Tuning an antibody against a viral rhodanese domain protein

A glutamate projects from a helix of the target, offering a negative charge beside a nonpolar patch of leucine, proline and valine. The target is a rhodanese domain-containing protein from a viral metagenome, and the binder is an antibody Fv. Every structure and outcome here is a computed prediction, untested by experiment.

Target sequence: MLSGWFEKPINRIGFEDMKYAIEHSSQYLLINTLPASEQRCLIKNTLPCAVEETAINEKITQLQLRKCCIIVYGRNAADATADKKYKQLTTLGFTNVYIYAGGLFEWLLLQDVYGNSEFPTTEKELDILKYRAAKQFDIPRIGF

Starting antibody: VH: DVQLQESGPSLVKPSQTLSLTCSVTGDPDSSGRVSWIRKFPGNRLEYMGFVAYDEQRNYNPSLKSRISITRDTSKNQYYLDLNSVTTEDTATYYCANQINDYWGQGTLVTVSA VL: DIVLTQSPATLSVTPGNSVSLSCRASQSIKAFLHWYQQKSHESPRLLIKYGYILMSGIPSRFSGSGSGTDFTLSINSVETEDFGMYFCQQYGKKLYTFGGGTKLEIK

Predicted starting complex, target first:
Amino acid sequence: MLSGWFEKPINRIGFEDMKYAIEHSSQYLLINTLPASEQRCLIKNTLPCAVEETAINEKITQLQLRKCCIIVYGRNAADATADKKYKQLTTLGFTNVYIYAGGLFEWLLLQDVYGNSEFPTTEKELDILKYRAAKQFDIPRIGF
Amino acid sequence: DVQLQESGPSLVKPSQTLSLTCSVTGDPDSSGRVSWIRKFPGNRLEYMGFVAYDEQRNYNPSLKSRISITRDTSKNQYYLDLNSVTTEDTATYYCANQINDYWGQGTLVTVSA
Amino acid sequence: DIVLTQSPATLSVTPGNSVSLSCRASQSIKAFLHWYQQKSHESPRLLIKYGYILMSGIPSRFSGSGSGTDFTLSINSVETEDFGMYFCQQYGKKLYTFGGGTKLEIK
Repeated sequence: MLSGWFEKPINRIGFEDMKYAIEHSSQYLLINTLPASEQRCLIKNTLPCAVEETAINEKITQLQLRKCCIIVYGRNAADATADKKYKQLTTLGFTNVYIYAGGLFEWLLLQDVYGNSEFPTTEKELDILKYRAAKQFDIPRIGF
Repeated sequence: DVQLQESGPSLVKPSQTLSLTCSVTGDPDSSGRVSWIRKFPGNRLEYMGFVAYDEQRNYNPSLKSRISITRDTSKNQYYLDLNSVTTEDTATYYCANQINDYWGQGTLVTVSA
Repeated sequence: DIVLTQSPATLSVTPGNSVSLSCRASQSIKAFLHWYQQKSHESPRLLIKYGYILMSGIPSRFSGSGSGTDFTLSINSVETEDFGMYFCQQYGKKLYTFGGGTKLEIK
């Protein structure tokens, strides 16, 4: 009945904290939750998908759970896969886990305004709107 | 703020055991993996092995019969023992925490009669 | 055992020009490859981990690319402080092997 009372609040961060983490790559693991087929363009210094499991397991076996900082992000602010990954990591014992709430969509919008040097990615993506949240209402198709 | 420092003899006779100590300072209470790496004359690097917090050890197969890497958590020290050395073991020896990219300065050990 | 082959063994360059250093693995190591710089009388310094992640404090003229078996370290507009040895290291298995190194020297 009261199980929700024992859940810790999810640690959410904005783009300013994400920019800090990119510049401090020695202290932060950046993990994306996009499908493997959609990982051509990622936020700079995002851990490659192919090494993710091994890197996380190494932190566990080396007792880095309380020292390691992990930032998780998904497609956009409505992407529940980031929340799922966050909970998986905290269940494994990591204590410094954060969600970059705006996700890749916000980052690409900011990049479009302020440039790649301010909001770097691993590749250029011109179709920013493919990362937008899914619509819920029956509305006319928008021509982009 | 983590510092690693190698210490031990700079000269060892053939057939003896080379024993080095890595002292770690500024390390927080959780520790990572400490590795030993050596650099030969001619700038070739060789990974020798590691010991981890959970006592996991891994040794280079070419050294496995001669090497032992141990630690003393109360002193925050890590030890390298290399048995039956020859002149081909002359090298600069480094201890390192490669997870966080901390390296000692290195210590040159010469093996000669 | 995984063998890392670095080429060329020596690379002479005039400051201001760009270079690429190669590291090839004998079998796939996915993205488990790190790049180190070692200057004379100094300890190695990690430049890039996991193929392309640039470490804090490393100038942006350094970049890495590749995965699987073929990896490249690129230095755009080489500066005099960049001369020295460059090593790749595989980091995907318990035994972490190094490549033979590339010496970057002034032309």

Heavy and light chain residues carry the prefixes H: and L:, while target residues have none. Numbering runs sequentially along each chain. Each variant is compared with the parent sequence, the best design so far.

Q: L:Y52, in CDR-L2, hydrogen bonds to the backbone of T46 and rests against P48. What does L:Y52T do?

A: Predicted affinity is about the same, and the parent sequence stays. Threonine only grazes N45 and P48, while L:Y50 gains contact with A55. The tyrosine's hydrogen bond appears dispensable here.

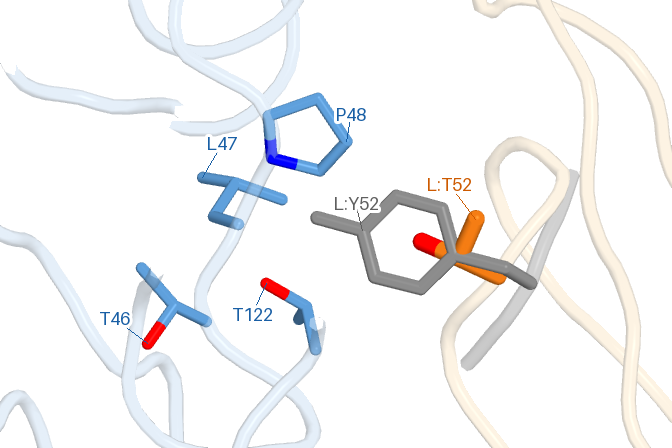
L:Y52T, with the old side chain in gray, the new one in orange, and target residues T46, L47, P48 and T122 in blue. The close-ups each come from a single predicted structure, whose polar contacts are dashed; a bond that most other predictions lack is treated as absent in the text.

Q: L:F32, in CDR-L1, lies against V51 and T54 on the helix. What if L:F32Y adds a hydroxyl?

A: The calculation strongly disfavors it and finds no reliable placement for the antibody. The ring's tip may lack the room or the polar partner that a hydroxyl needs.

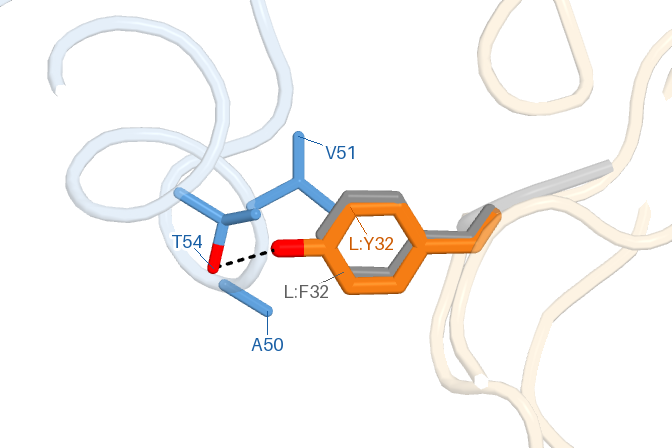
L:F32Y beside target residues A50, V51 and T54.

Q: H:S31, in CDR-H1, brushes Q62 and Q64, while L:Y50, in CDR-L2, covers L47, P48 and V51. How do H:S31D and L:Y50I fare together?

A: Predicted affinity is much lower, with no dependable model of the complex. Isoleucine may cover the nonpolar patch less well than a broad ring, but the new aspartate could also be responsible.

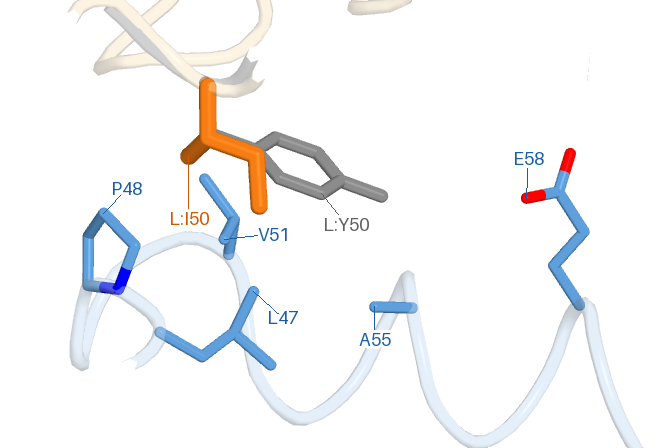
L:Y50I overlaid on the parent's pose, with target residues L47, P48, V51, A55 and E58.

Q: L:K30, in CDR-L1, leans on A50. What comes of reversing its charge with L:K30E?

A: Predicted affinity is higher, and this variant becomes the parent sequence. Glutamate keeps the A50 contact, L:Y50 reaches A55, and L:S56 adds a hydrogen bond to S26. Those additions may help, though the contacts do not explain why a negative charge is preferred.

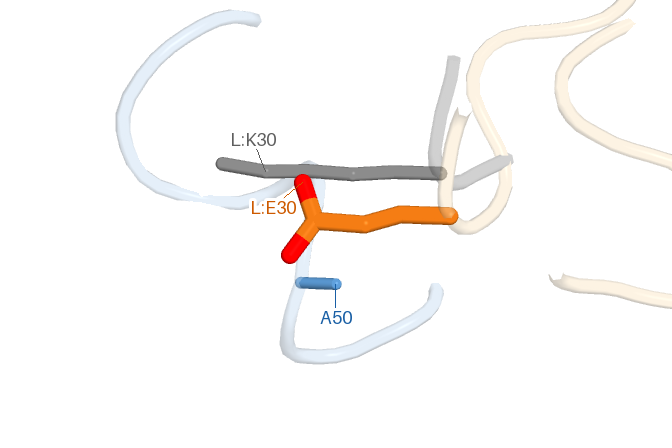
L:K30E next to target residue A50.

Q: L:Y91, in CDR-L3, sits against E58, the helix glutamate, and hydrogen bonds to it. What happens with L:Y91L?

A: The calculation disfavors it. Leucine makes no lasting target contact, and although L:Y52 picks up N45, H:R33 loses its salt bridge to E58 and its backbone hydrogen bond to Q62. The tyrosine may help hold E58 where the arginine can reach it.

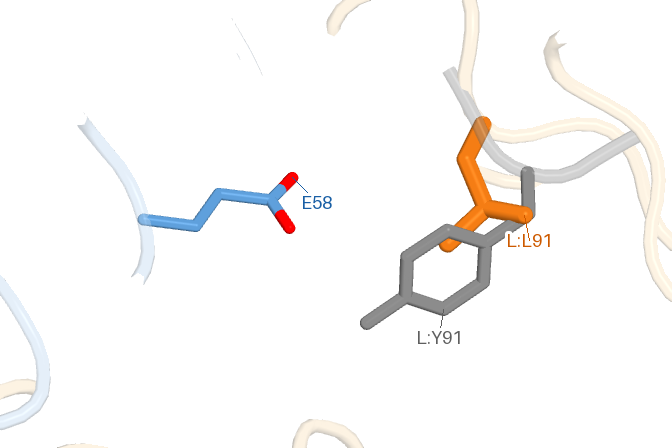
L:Y91L with target residue E58.

Q: L:Y50 now spans L47, P48, V51 and A55. How does L:Y50V compare?

A: Predicted affinity is far lower, and the antibody's position becomes uncertain. Valine is nonpolar like the patch but probably too short to span it. This time the loss belongs to position L:50 alone.

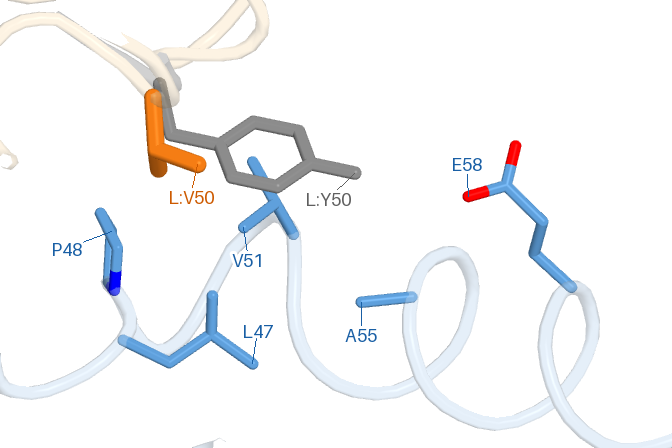
L:Y50V overlaid on the parent's pose, near target residues L47, P48, V51, A55 and E58.

Q: What if L:Y91W puts a larger ring in place of the tyrosine bonded to E58?

A: This variant is strongly disfavored by the calculation. Tryptophan hardly reaches E58, and the H:R33 salt bridge disappears again. Taken with leucine, this suggests that the position needs a well-placed hydroxyl, which bulk cannot replace.

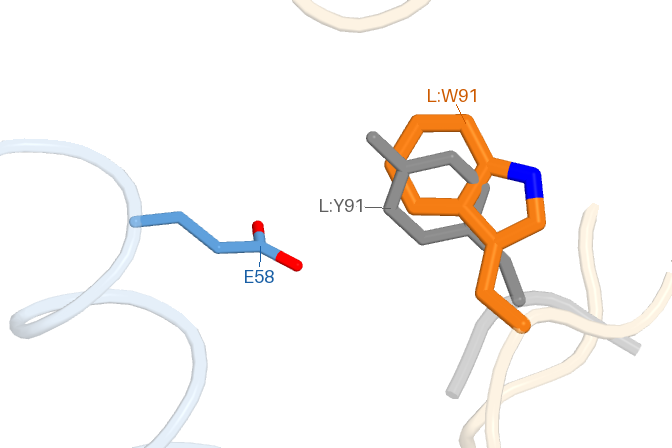
L:Y91W beside target residue E58.

Q: H:R33, in CDR-H1, pairs with E58 and meets Q62 through packing and a backbone hydrogen bond. L:A31, in CDR-L1, touches P48. What do H:R33F and L:A31E do together?

A: They make predicted affinity much lower, leaving no trustworthy pose. Phenylalanine cannot form the salt bridge, and glutamate brings a charge next to a nonpolar proline. Either could account for the loss.

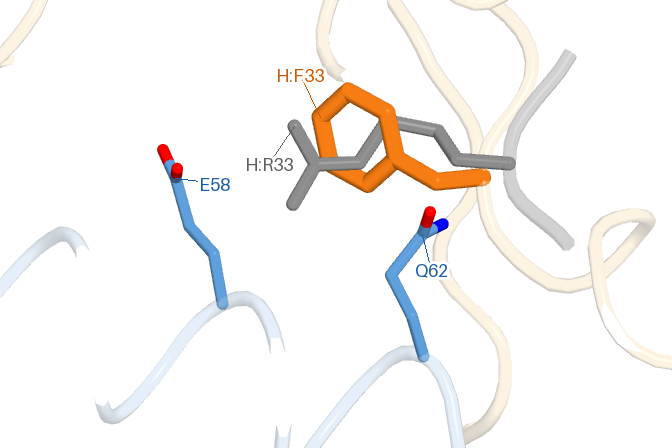
H:R33F with target residues E58 and Q62.

Q: L:Y50R swaps the ring over L47, P48, V51 and A55 for a long, positive side chain. What is the effect?

A: The calculation heavily disfavors it and cannot settle on a pose. Arginine has the length that valine lacks, but its charge probably suits this greasy surface poorly. Both results point to a need for a flat, largely nonpolar face.

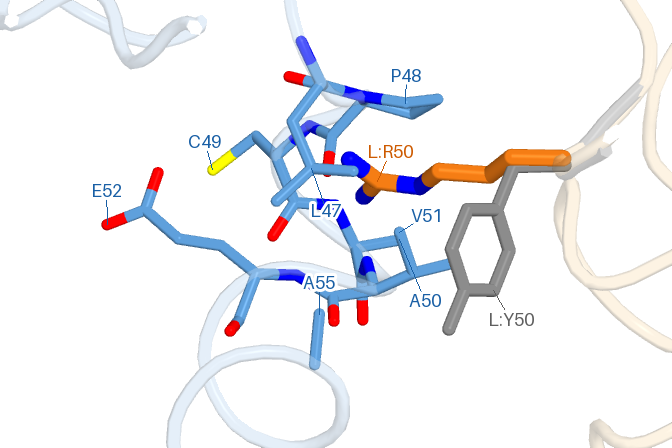
L:Y50R overlaid on the parent's pose, with target residues including L47, P48, V51 and A55.

Q: L:Y52 still contacts P48 and the T46 backbone. What does L:Y52T do with L:K30E in place?

A: Predicted affinity is again essentially unchanged, and the substitution is not kept. Threonine skims N45 and P48 as before, so the tolerance holds in both backgrounds.

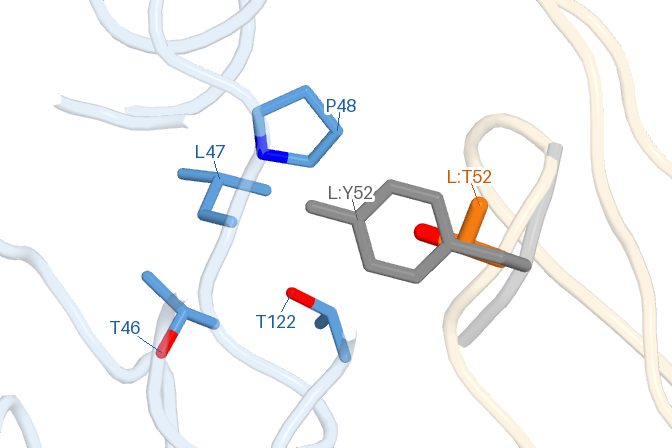
L:Y52T near target residues T46, L47, P48 and T122.

Q: L:Y52F keeps the ring that meets P48 and removes the hydroxyl available to T46. How does it fare?

A: Predicted affinity is much lower. Phenylalanine makes only glancing contact with N45 and P48. Threonine lost the same hydrogen bond without penalty, so the contacts do not explain the difference. Perhaps this position prefers a polar group, which tyrosine and threonine share.

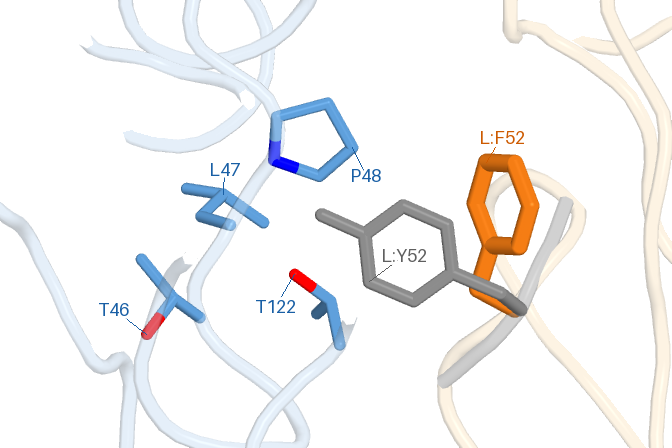
L:Y52F among target residues T46, L47, P48 and T122.

Q: L:I53, in CDR-L2, nestles against N45 and L47. What about its isomer, through L:I53L?

A: The calculation strongly disfavors the swap, and no reliable complex emerges. Since size and greasiness hardly change, the branching of isoleucine likely matters, either for fit or for the loop's shape.

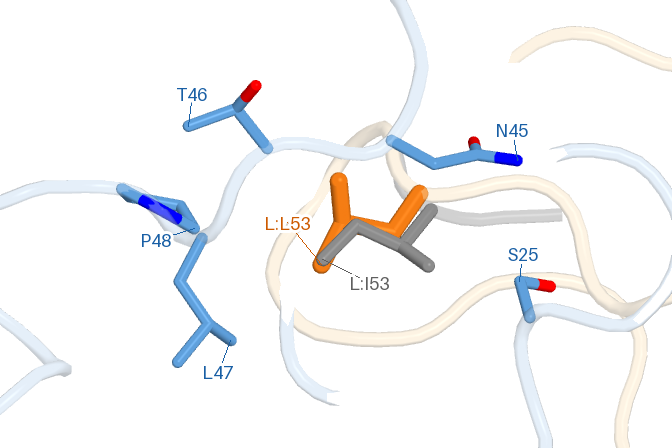
L:I53L with target residues S25, N45, T46, L47 and P48.

Q: L:S56, at the end of CDR-L2, hydrogen bonds to S25 and S26 through both backbone and side chain. What follows from L:S56L?

A: Predicted affinity is lower. Leucine rests on H24, but the hydrogen bonds are gone, and the new packing apparently does not make up for them.

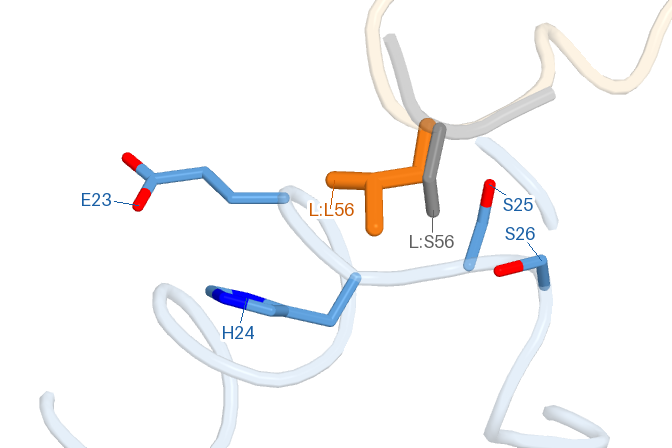
L:S56L beside target residues E23, H24, S25 and S26.

Q: L:I53 contacts N45 and L47, and nearby L:M55 lies against S26. How does the pair L:I53E and L:M55T compare?

A: It is sharply disfavored by the calculation, with no credible pose. A charge beside L47 is a plausible cause, given the sensitivity of L:I53, but shortening the methionine may contribute too.

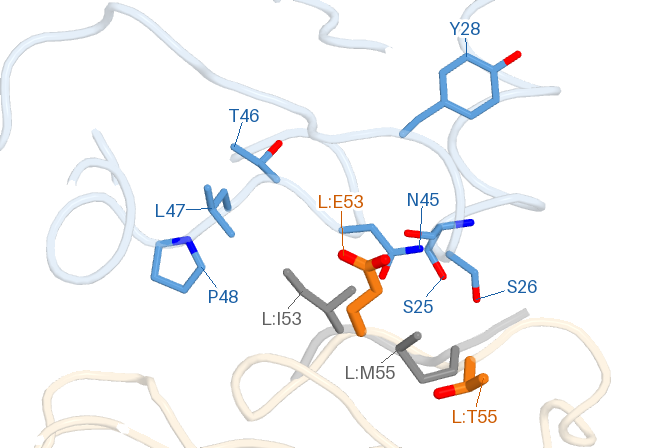
L:I53E and L:M55T overlaid on the parent's pose, with target residues including S25, S26, N45 and L47.

Q: H:S31 now has no persistent target contact, while L:S56 bonds to S25 and S26. What happens with H:S31G and L:S56T?

A: The calculation favors the pair, and both join the parent sequence. Threonine keeps serine's hydrogen bonds and adds packing against H24, plausibly through its extra methyl group. Glycine makes no stable contact but might let CDR-H1 adjust, so neither substitution can take sole credit.

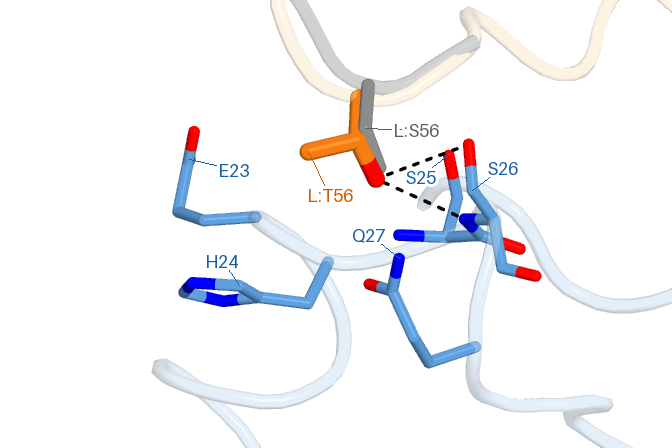
L:S56T with target residues E23, H24, S25, S26 and Q27.

Q: H:G32, in CDR-H1, lightly touches Q62. What does adding a ring with H:G32F do?

A: Predicted affinity is lower. Phenylalanine finds no steady partner, and the parent's H:D27 salt bridge to K67, H:R33 backbone hydrogen bond to Q62 and H:I99 packing against E58 are all lost. Replacing the flexible glycine probably reshapes the loop.

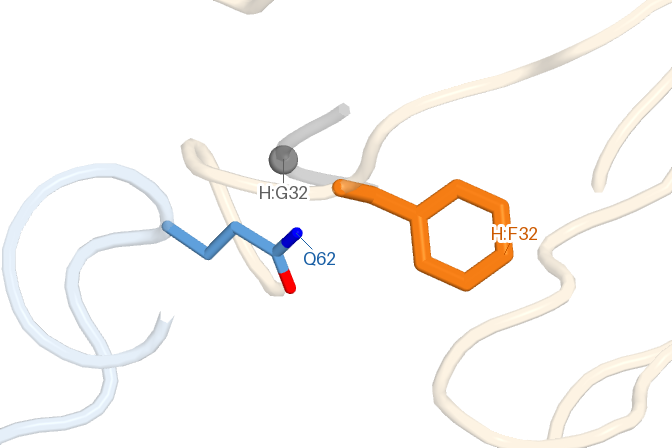
H:G32F near target residue Q62.

The best design overall carries L:K30E, H:S31G and L:S56T. Its predicted affinity is much higher than the starting antibody's, and its interface is modelled with moderate confidence.

Final antibody: VH: DVQLQESGPSLVKPSQTLSLTCSVTGDPDSGGRVSWIRKFPGNRLEYMGFVAYDEQRNYNPSLKSRISITRDTSKNQYYLDLNSVTTEDTATYYCANQINDYWGQGTLVTVSA VL: DIVLTQSPATLSVTPGNSVSLSCRASQSIEAFLHWYQQKSHESPRLLIKYGYILMTGIPSRFSGSGSGTDFTLSINSVETEDFGMYFCQQYGKKLYTFGGGTKLEIK

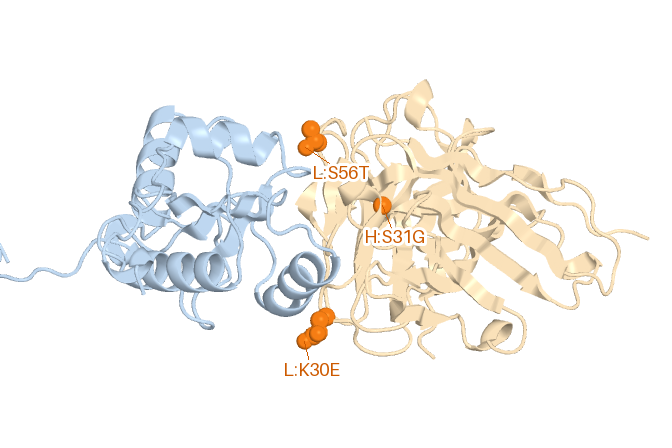
The final complex, with the target in pale blue, the antibody in pale orange and the substituted side chains as orange spheres.

What does this target want from a binder? Around E58, the predictions favor a tyrosine at L:91 to donate a hydrogen bond, alongside a salt bridge from H:R33, although that arginine is only ever changed as part of a pair. Over the nonpolar patch and its margins, they favor closely matched shapes: tyrosine at L:50, phenylalanine at L:32 and isoleucine at L:53. At the loop holding S25 and S26, they favor a small hydroxyl-bearing residue at L:56, with threonine in the best design. Glutamate is preferred to lysine at L:30, and L:52 accepts tyrosine or threonine.

The predictions argue against small or positively charged replacements at L:50, phenylalanine at H:32, and leucine where L:56 and L:91 make hydrogen bonds. They also caution against assuming that a conservative substitution is safe, since L:F32Y, L:Y52F and L:I53L each bring a large drop in predicted affinity.